# Mutating a nanobody against a NIPSNAP family protein

The target is a NIPSNAP family protein from Serratia ficaria: MSRVIEVLQYTLKPGSGAAFHDIMKNQSVPLHQKSGVNILRFGNSLHDPDSYYLVRSFLNSSEMESQLAQFYADACWREGPRGAIINMISESHRVVILGDSLT

The starting nanobody, numbered sequentially along its chain: QVQLQESGGGLVQAGGSLRLSCAASGSTVSKSLMTWYRQAPGKQREWVATMAPSGFVAYASSVEGRFTLSRDNAKNTVYLQMNSLKPEDTAVYYCNLFGKRGNYWGQGTQVTVSS

Predicted structure:
Amino acid sequence: MSRVIEVLQYTLKPGSGAAFHDIMKNQSVPLHQKSGVNILRFGNSLHDPDSYYLVRSFLNSSEMESQLAQFYADACWREGPRGAIINMISESHRVVILGDSLT
Amino acid sequence: QVQLQESGGGLVQAGGSLRLSCAASGSTVSKSLMTWYRQAPGKQREWVATMAPSGFVAYASSVEGRFTLSRDNAKNTVYLQMNSLKPEDTAVYYCNLFGKRGNYWGQGTQVTVSS
């Protein structure tokens, strides 16, 4: 059964990459885990610490839409790391692929 | 039990300054994501500024350059220094602590900026 993989690239404000990763690692990723949202990989790009990647996995596109809507509406996200995370992101790019595409 | 106590609010003329304080007990501010929010009557709660455990601070664009978020780890307290205040800064200001044990709010402190 092929899962759906969401690949995000964030261009961050210059110089914020280390702080962004700190918030992702210590606040955002634990919230994803509590919500049952599966993060496969996350981190600063090797070529530019202010270019950031986030790879999330979902059962299918319908579950992706539902789980993300629930996650971003949750008070723990909205009242926790959301403000800082949104402020540090200058651009966001998104692709959604089938998990089989990564073989 | 985690408790947050805000103070330092009040009435001030436009262009003036106030310093808000948020003293925490039951959790460590230097290990937490510390955030100030504000809420004007009839409006949604608005994010103002966040300090990460590393000490990095992010500000809303509406307050950047005018507000400064800092902390005193010995007193387990964060401060919001608000300069060049405008009438649109009028709101109840809330402190939020987001740590490993949960998400906690203070009671809020009123800031009123007269023109």

All structures and binding outcomes here are computed predictions, and none has been measured.

## CDR2 and the target's helices

The first candidate carries A58G in the binder's CDR2, where alanine rests against target A84. It is expected to be a weaker binder, so the starting design stays. No reliable pose emerges. Glycine probably gives up a small hydrophobic contact and loosens the backbone.

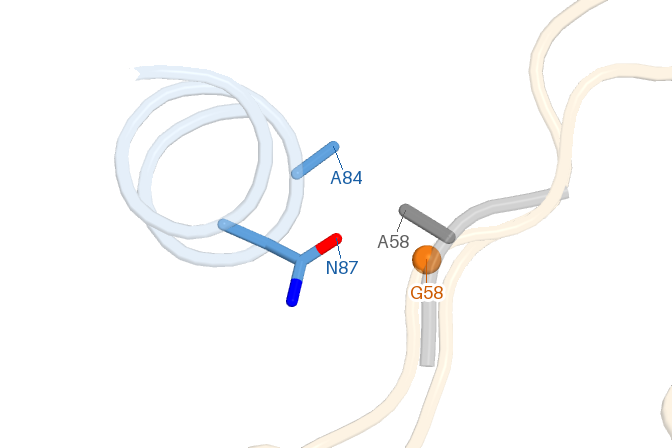
A58G near target A84 and N87, with the old side chain in gray, the new in orange and target residues in blue. Each close-up shows one of several predicted models, with close polar atoms joined by dashes; the discussion ignores those that don't recur across predictions.

F56N replaces a CDR2 phenylalanine lying against target S16, A19 and M88. The mutation is predicted to be helpful and joins the best design so far. N56 touches target A18 and A19, and the pose shifts: binder A52 meets target D22, and binder S54 hydrogen-bonds to D22 through backbone and side chain. Binder Y59 loses its backbone hydrogen bond to target N87. Removing the ring may let the loop settle toward D22.

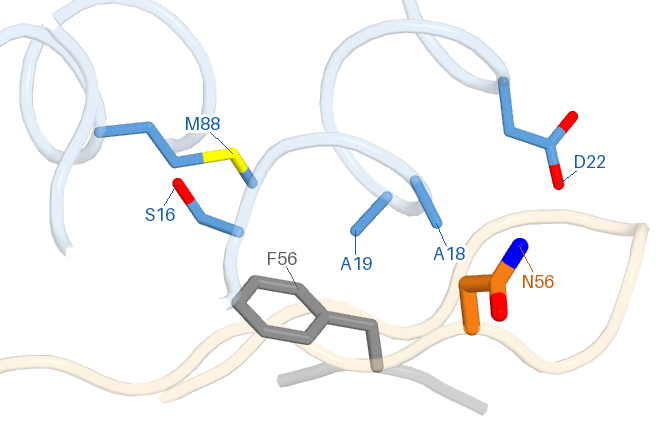
F56N with target S16, A18, A19, D22 and M88.

## Around target E79, D22 and I23

In CDR3, N96R changes an asparagine that only grazes target E79. This is computed to be highly unfavorable, and N96 stays. The complex cannot be modelled with confidence. Although arginine could complement the glutamate's charge, it may be too long for the space.

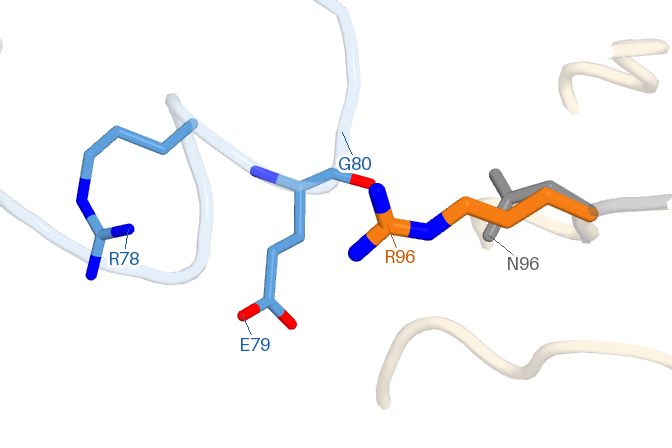
N96R laid onto the earlier design's pose, beside target R78, E79 and G80.

Binder S54, which hydrogen-bonds to target D22, is changed next with S54D. The candidate is expected to be a much weaker binder and is dropped. It has no dependable pose, plausibly because a hydroxyl donor gives way to a carboxylate that repels D22.

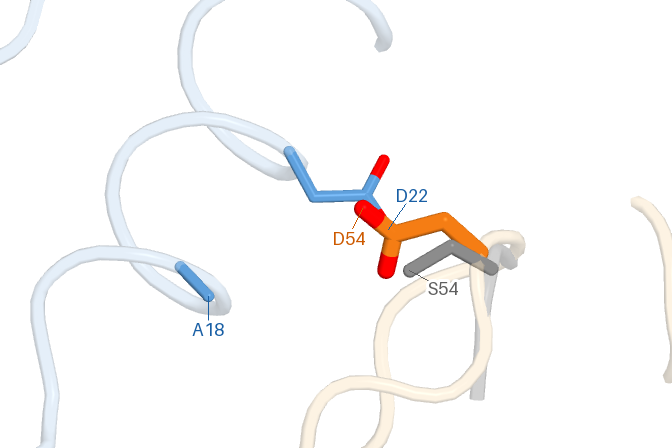
S54D laid onto the earlier design's pose, near target A18 and D22.

L33F alters the CDR1 leucine nestled among target I23, Q27 and P81. It is predicted to be very harmful, so leucine remains. The binder's placement becomes uncertain, which suggests that this largely nonpolar spot cannot take a larger, rigid ring.

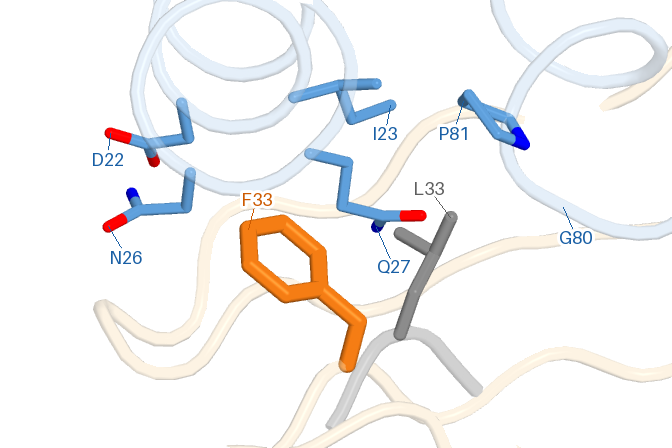
L33F among target residues including I23, Q27 and P81.

## Along CDR2

G55R puts arginine at a CDR2 position with no consistent target contact. The mutation is predicted to be harmless but no improvement, and it is not kept. R55 finds no lasting partner either and probably faces solvent, though elsewhere binder W105 gains packing and a hydrogen bond with target E79.

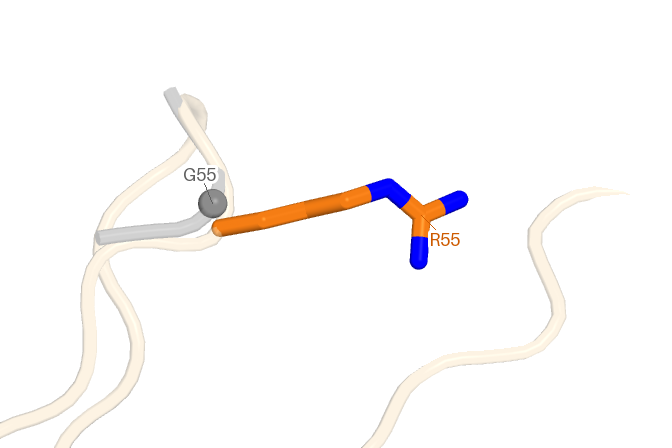
G55R, with no target residue close enough to be drawn.

With N56L, the asparagine touching target A18 and A19 becomes leucine. The change is computed to be neutral, so N56 stays. Leucine touches the same alanines, while binder W105 gains contact with target E79 and binder N103 loses its hydrogen bond to that residue's backbone. Since polar and nonpolar residues fare alike, the earlier gain likely owes more to losing phenylalanine than to adding an amide.

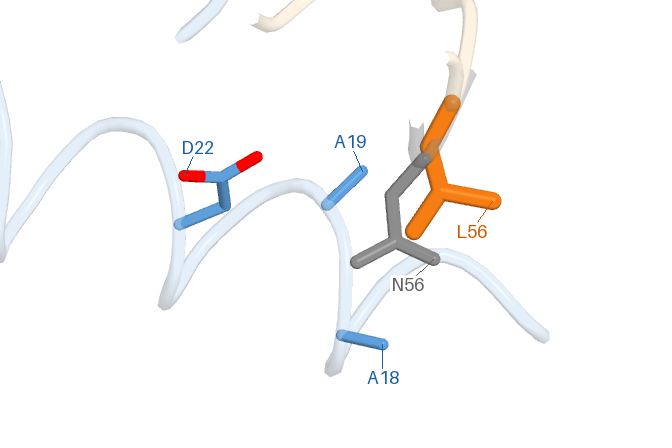
N56L beside target A18, A19 and D22.

A58P replaces the alanine that now leans on target M88. A far weaker binder is expected, and the mutation is discarded. No convincing pose is found. Proline restricts the backbone and lacks an amide hydrogen, so it may distort this strand.

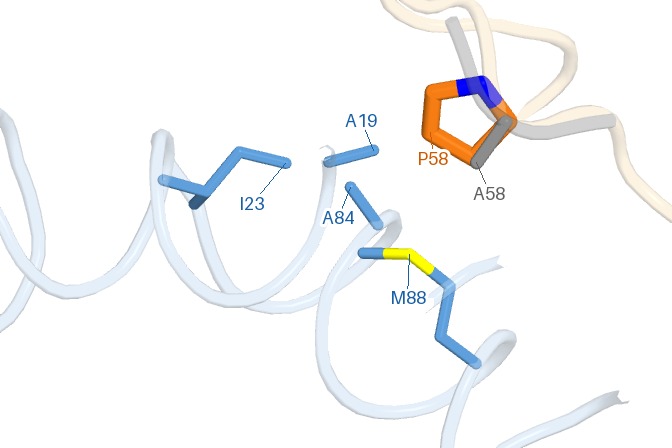
A58P with target A19, I23, A84 and M88.

## Facing the target's G80 to M88 stretch

In CDR3, F98Q exchanges a ring that contacts target Q27, L31, G80 and P81 for an amide. This is predicted to be strongly harmful and is not adopted. The prediction settles on no clear complex, perhaps because a polar group suits this mostly nonpolar patch poorly.

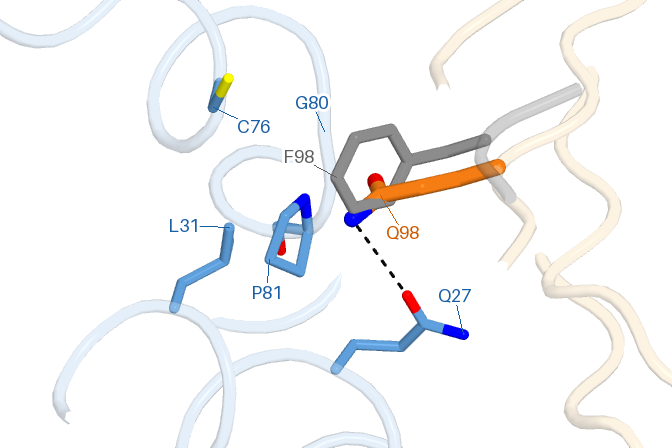
F98Q with target Q27, L31, C76, G80 and P81.

A58F returns to the CDR2 alanine beside target M88. The result is computed to be very unfavorable, and alanine stays. There is no trustworthy pose, and the ring probably crowds the target. Taken with glycine and proline, this suggests a need for a small side chain on an ordinary backbone.

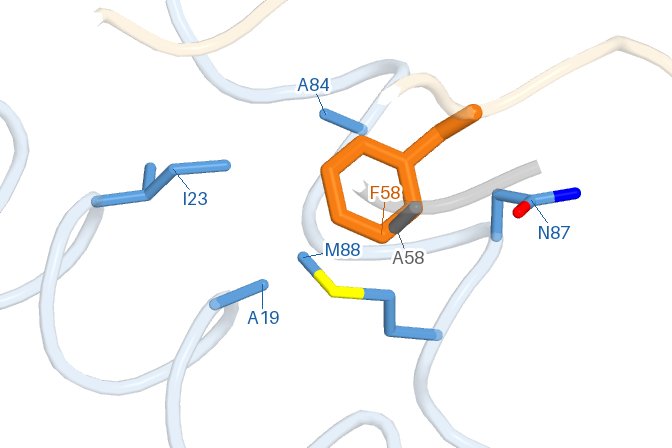
A58F near target A19, I23, A84, N87 and M88.

The CDR2 threonine changed by T50K sits against target A84. This candidate is expected to be a much weaker binder and is set aside. Its binding mode is unresolved, but lysine would likely force a long, charged chain into close, nonpolar surroundings.

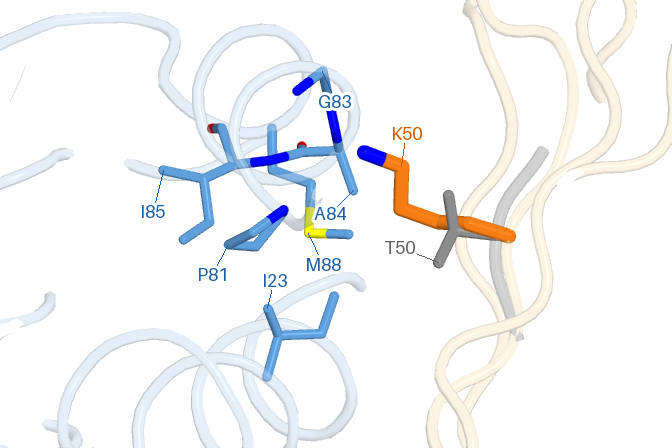
T50K laid onto the earlier design's pose, with target residues including I23, A84 and M88.

F98W places tryptophan where phenylalanine meets target Q27, L31, G80 and P81. It is predicted to be severely harmful, leaving the best design so far unchanged. No reliable pose results. Tryptophan is also aromatic, so its extra bulk is the likelier problem.

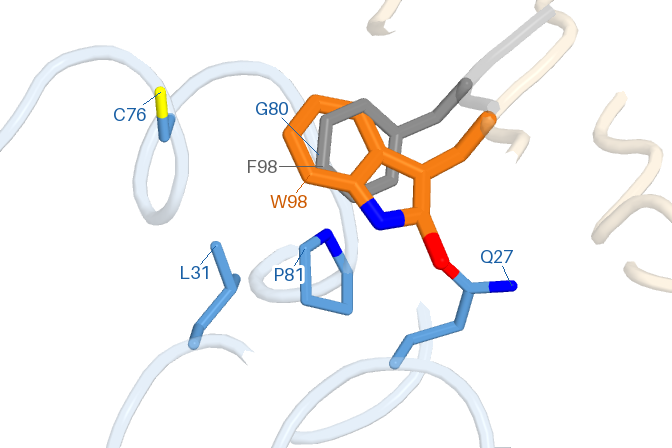
F98W beside target Q27, L31, C76, G80 and P81.

## CDR2 near target K13 and D22

Y59F removes the hydroxyl from a tyrosine that just brushes target K13. The effect is computed to be neutral, and tyrosine is retained. F59 brushes K13 in the same way, while binder W47 loses contact with target G83. The hydroxyl seems to contribute little.

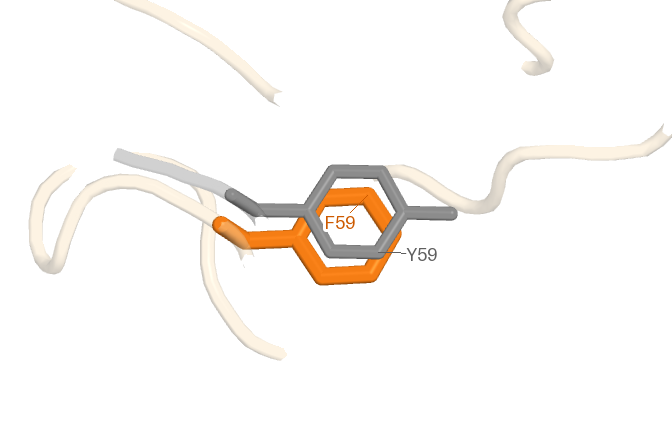
Y59F, with no target residue near enough to be shown.

P53S changes a proline in only faint contact with target D22 and Q27. The candidate is expected to be a stronger binder and becomes the best design so far. S53 hydrogen-bonds to target D22. The likely benefit is another donor for the carboxylate already held by binder S54, something proline cannot supply.

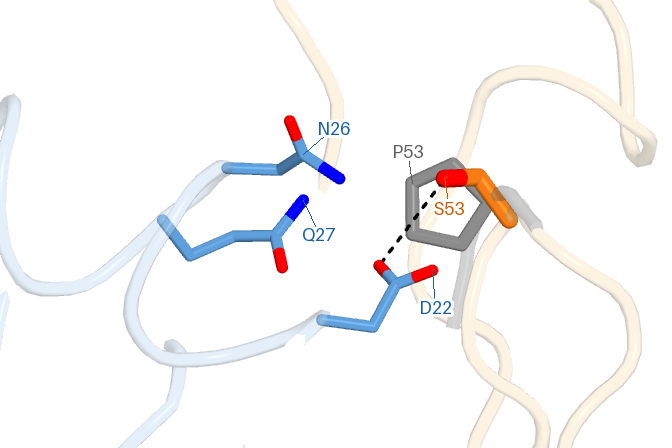
P53S with target D22, N26 and Q27.

Next door, S54N replaces the serine whose backbone and side chain both bond to target D22. This is computed to be highly unfavorable, so serine stays. The binder cannot be placed with confidence. Asparagine is uncharged yet fares as badly as aspartate, which suggests that serine's size and hydroxyl geometry matter beyond any charge repulsion.

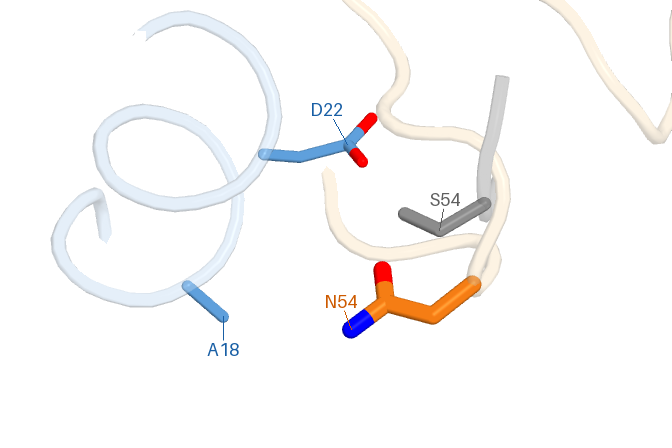
S54N beside target A18 and D22.

## The patch around target Q27 and P81

L33Y swaps the CDR1 leucine against target I23, Q27 and P81 for tyrosine. The mutation is predicted to be very harmful and is left behind. As with phenylalanine, no dependable pose appears, strengthening the inference that aromatic rings do not fit here.

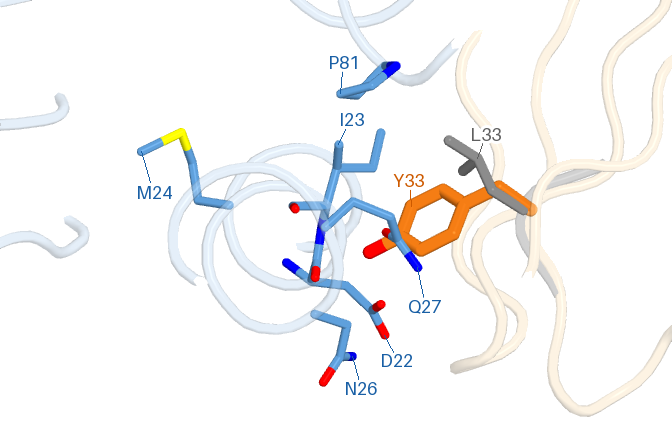
L33Y laid onto the earlier design's pose, among target residues including I23, Q27 and P81.

F98L changes the CDR3 phenylalanine, which at this stage touches target Q27, G80 and P81. It is computed to be favorable and is carried forward. Leucine touches the same residues, so the contacts alone do not explain the gain. Alongside glutamine and tryptophan, it points to a preference for a moderately sized hydrophobic side chain.

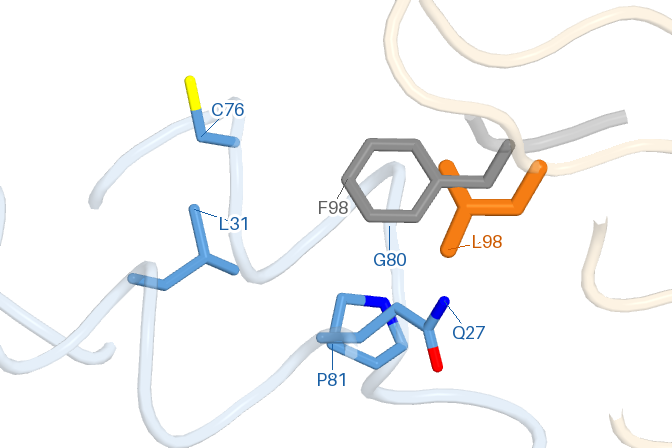
F98L with target Q27, L31, C76, G80 and P81.

## CDR3 and target E79

N103S shortens an asparagine that hydrogen-bonds to the backbone of target E79. The mutation is predicted to be helpful and enters the best design so far. S103 bonds to the E79 side chain, and binder N96 now packs against that glutamate. The smaller residue may let CDR3 fit more closely around it.

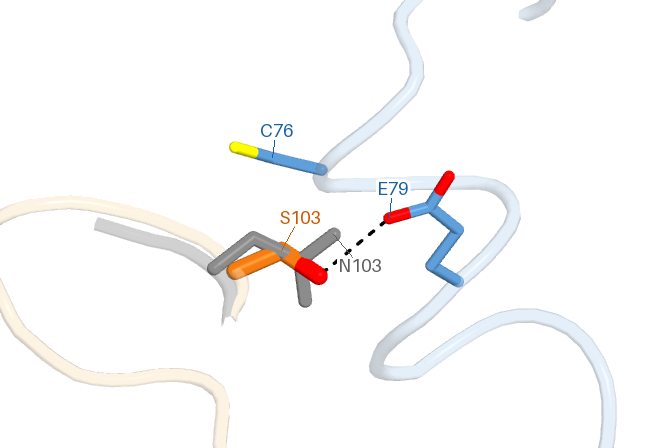
N103S near target C76 and E79, with the old binder laid onto the new pose.

S103K trades that serine, with its hydrogen bond to target E79, for lysine. A much weaker binder is expected, so serine stays. K103 forms a salt bridge with E79 and lies against target A75, C76 and E79, but binder N96 loses its packing on E79. An exposed salt bridge may not repay the loss of a close fit, though the contacts do not account for so large a drop.

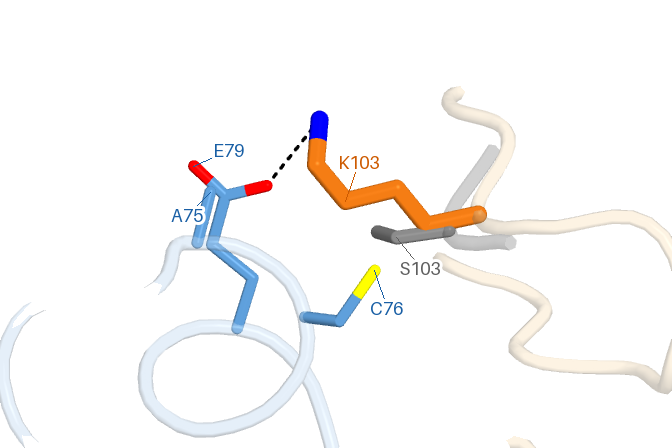
S103K with target A75, C76 and E79.

## The whole interface

The best design overall carries P53S+F56N+F98L+N103S. It has a confidently modelled interface and is expected to be a far stronger binder than the starting nanobody.

Its sequence is: QVQLQESGGGLVQAGGSLRLSCAASGSTVSKSLMTWYRQAPGKQREWVATMASSGNVAYASSVEGRFTLSRDNAKNTVYLQMNSLKPEDTAVYYCNLLGKRGSYWGQGTQVTVSS

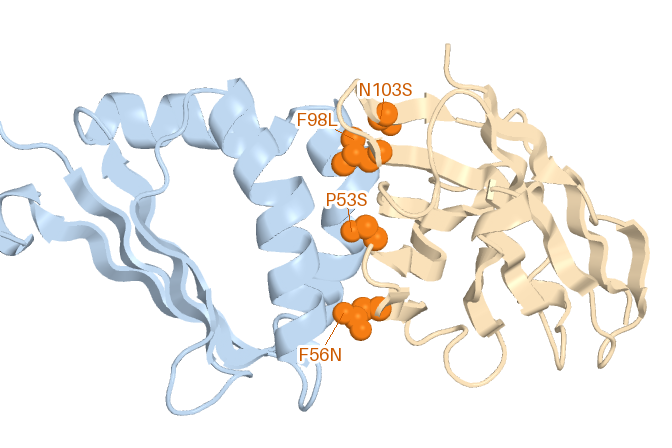
The final complex, with the target in pale blue, the binder in pale orange and side chains that differ from the start as orange spheres.

The predictions favor small hydrogen-bond donors at two acidic target residues. Target D22 is best served by serines at binder positions 53 and 54, although only the S54 bonds persist in the final model. Target E79 is held by binder S103 and N96, together with the framework residues Y37 and W105.

Between these sites, the predictions favor compact packing. Leucines suit binder position 33, against target I23, Q27, G80 and P81, and position 98, against target Q27, C76 and G80. Binder T50 and A58 suit the space at target A84, beside the untested W47. At binder position 56, near target A19, asparagine or leucine is preferred to phenylalanine, while G55R and Y59F make little difference.

The changes to avoid, as predicted, are aromatic rings at binder positions 33 and 58, glycine or proline at 58, tryptophan or glutamine at 98, and aspartate or asparagine at 54. Long, positively charged side chains at 50, 96 and 103 are also disfavored, even where a target glutamate lies within reach.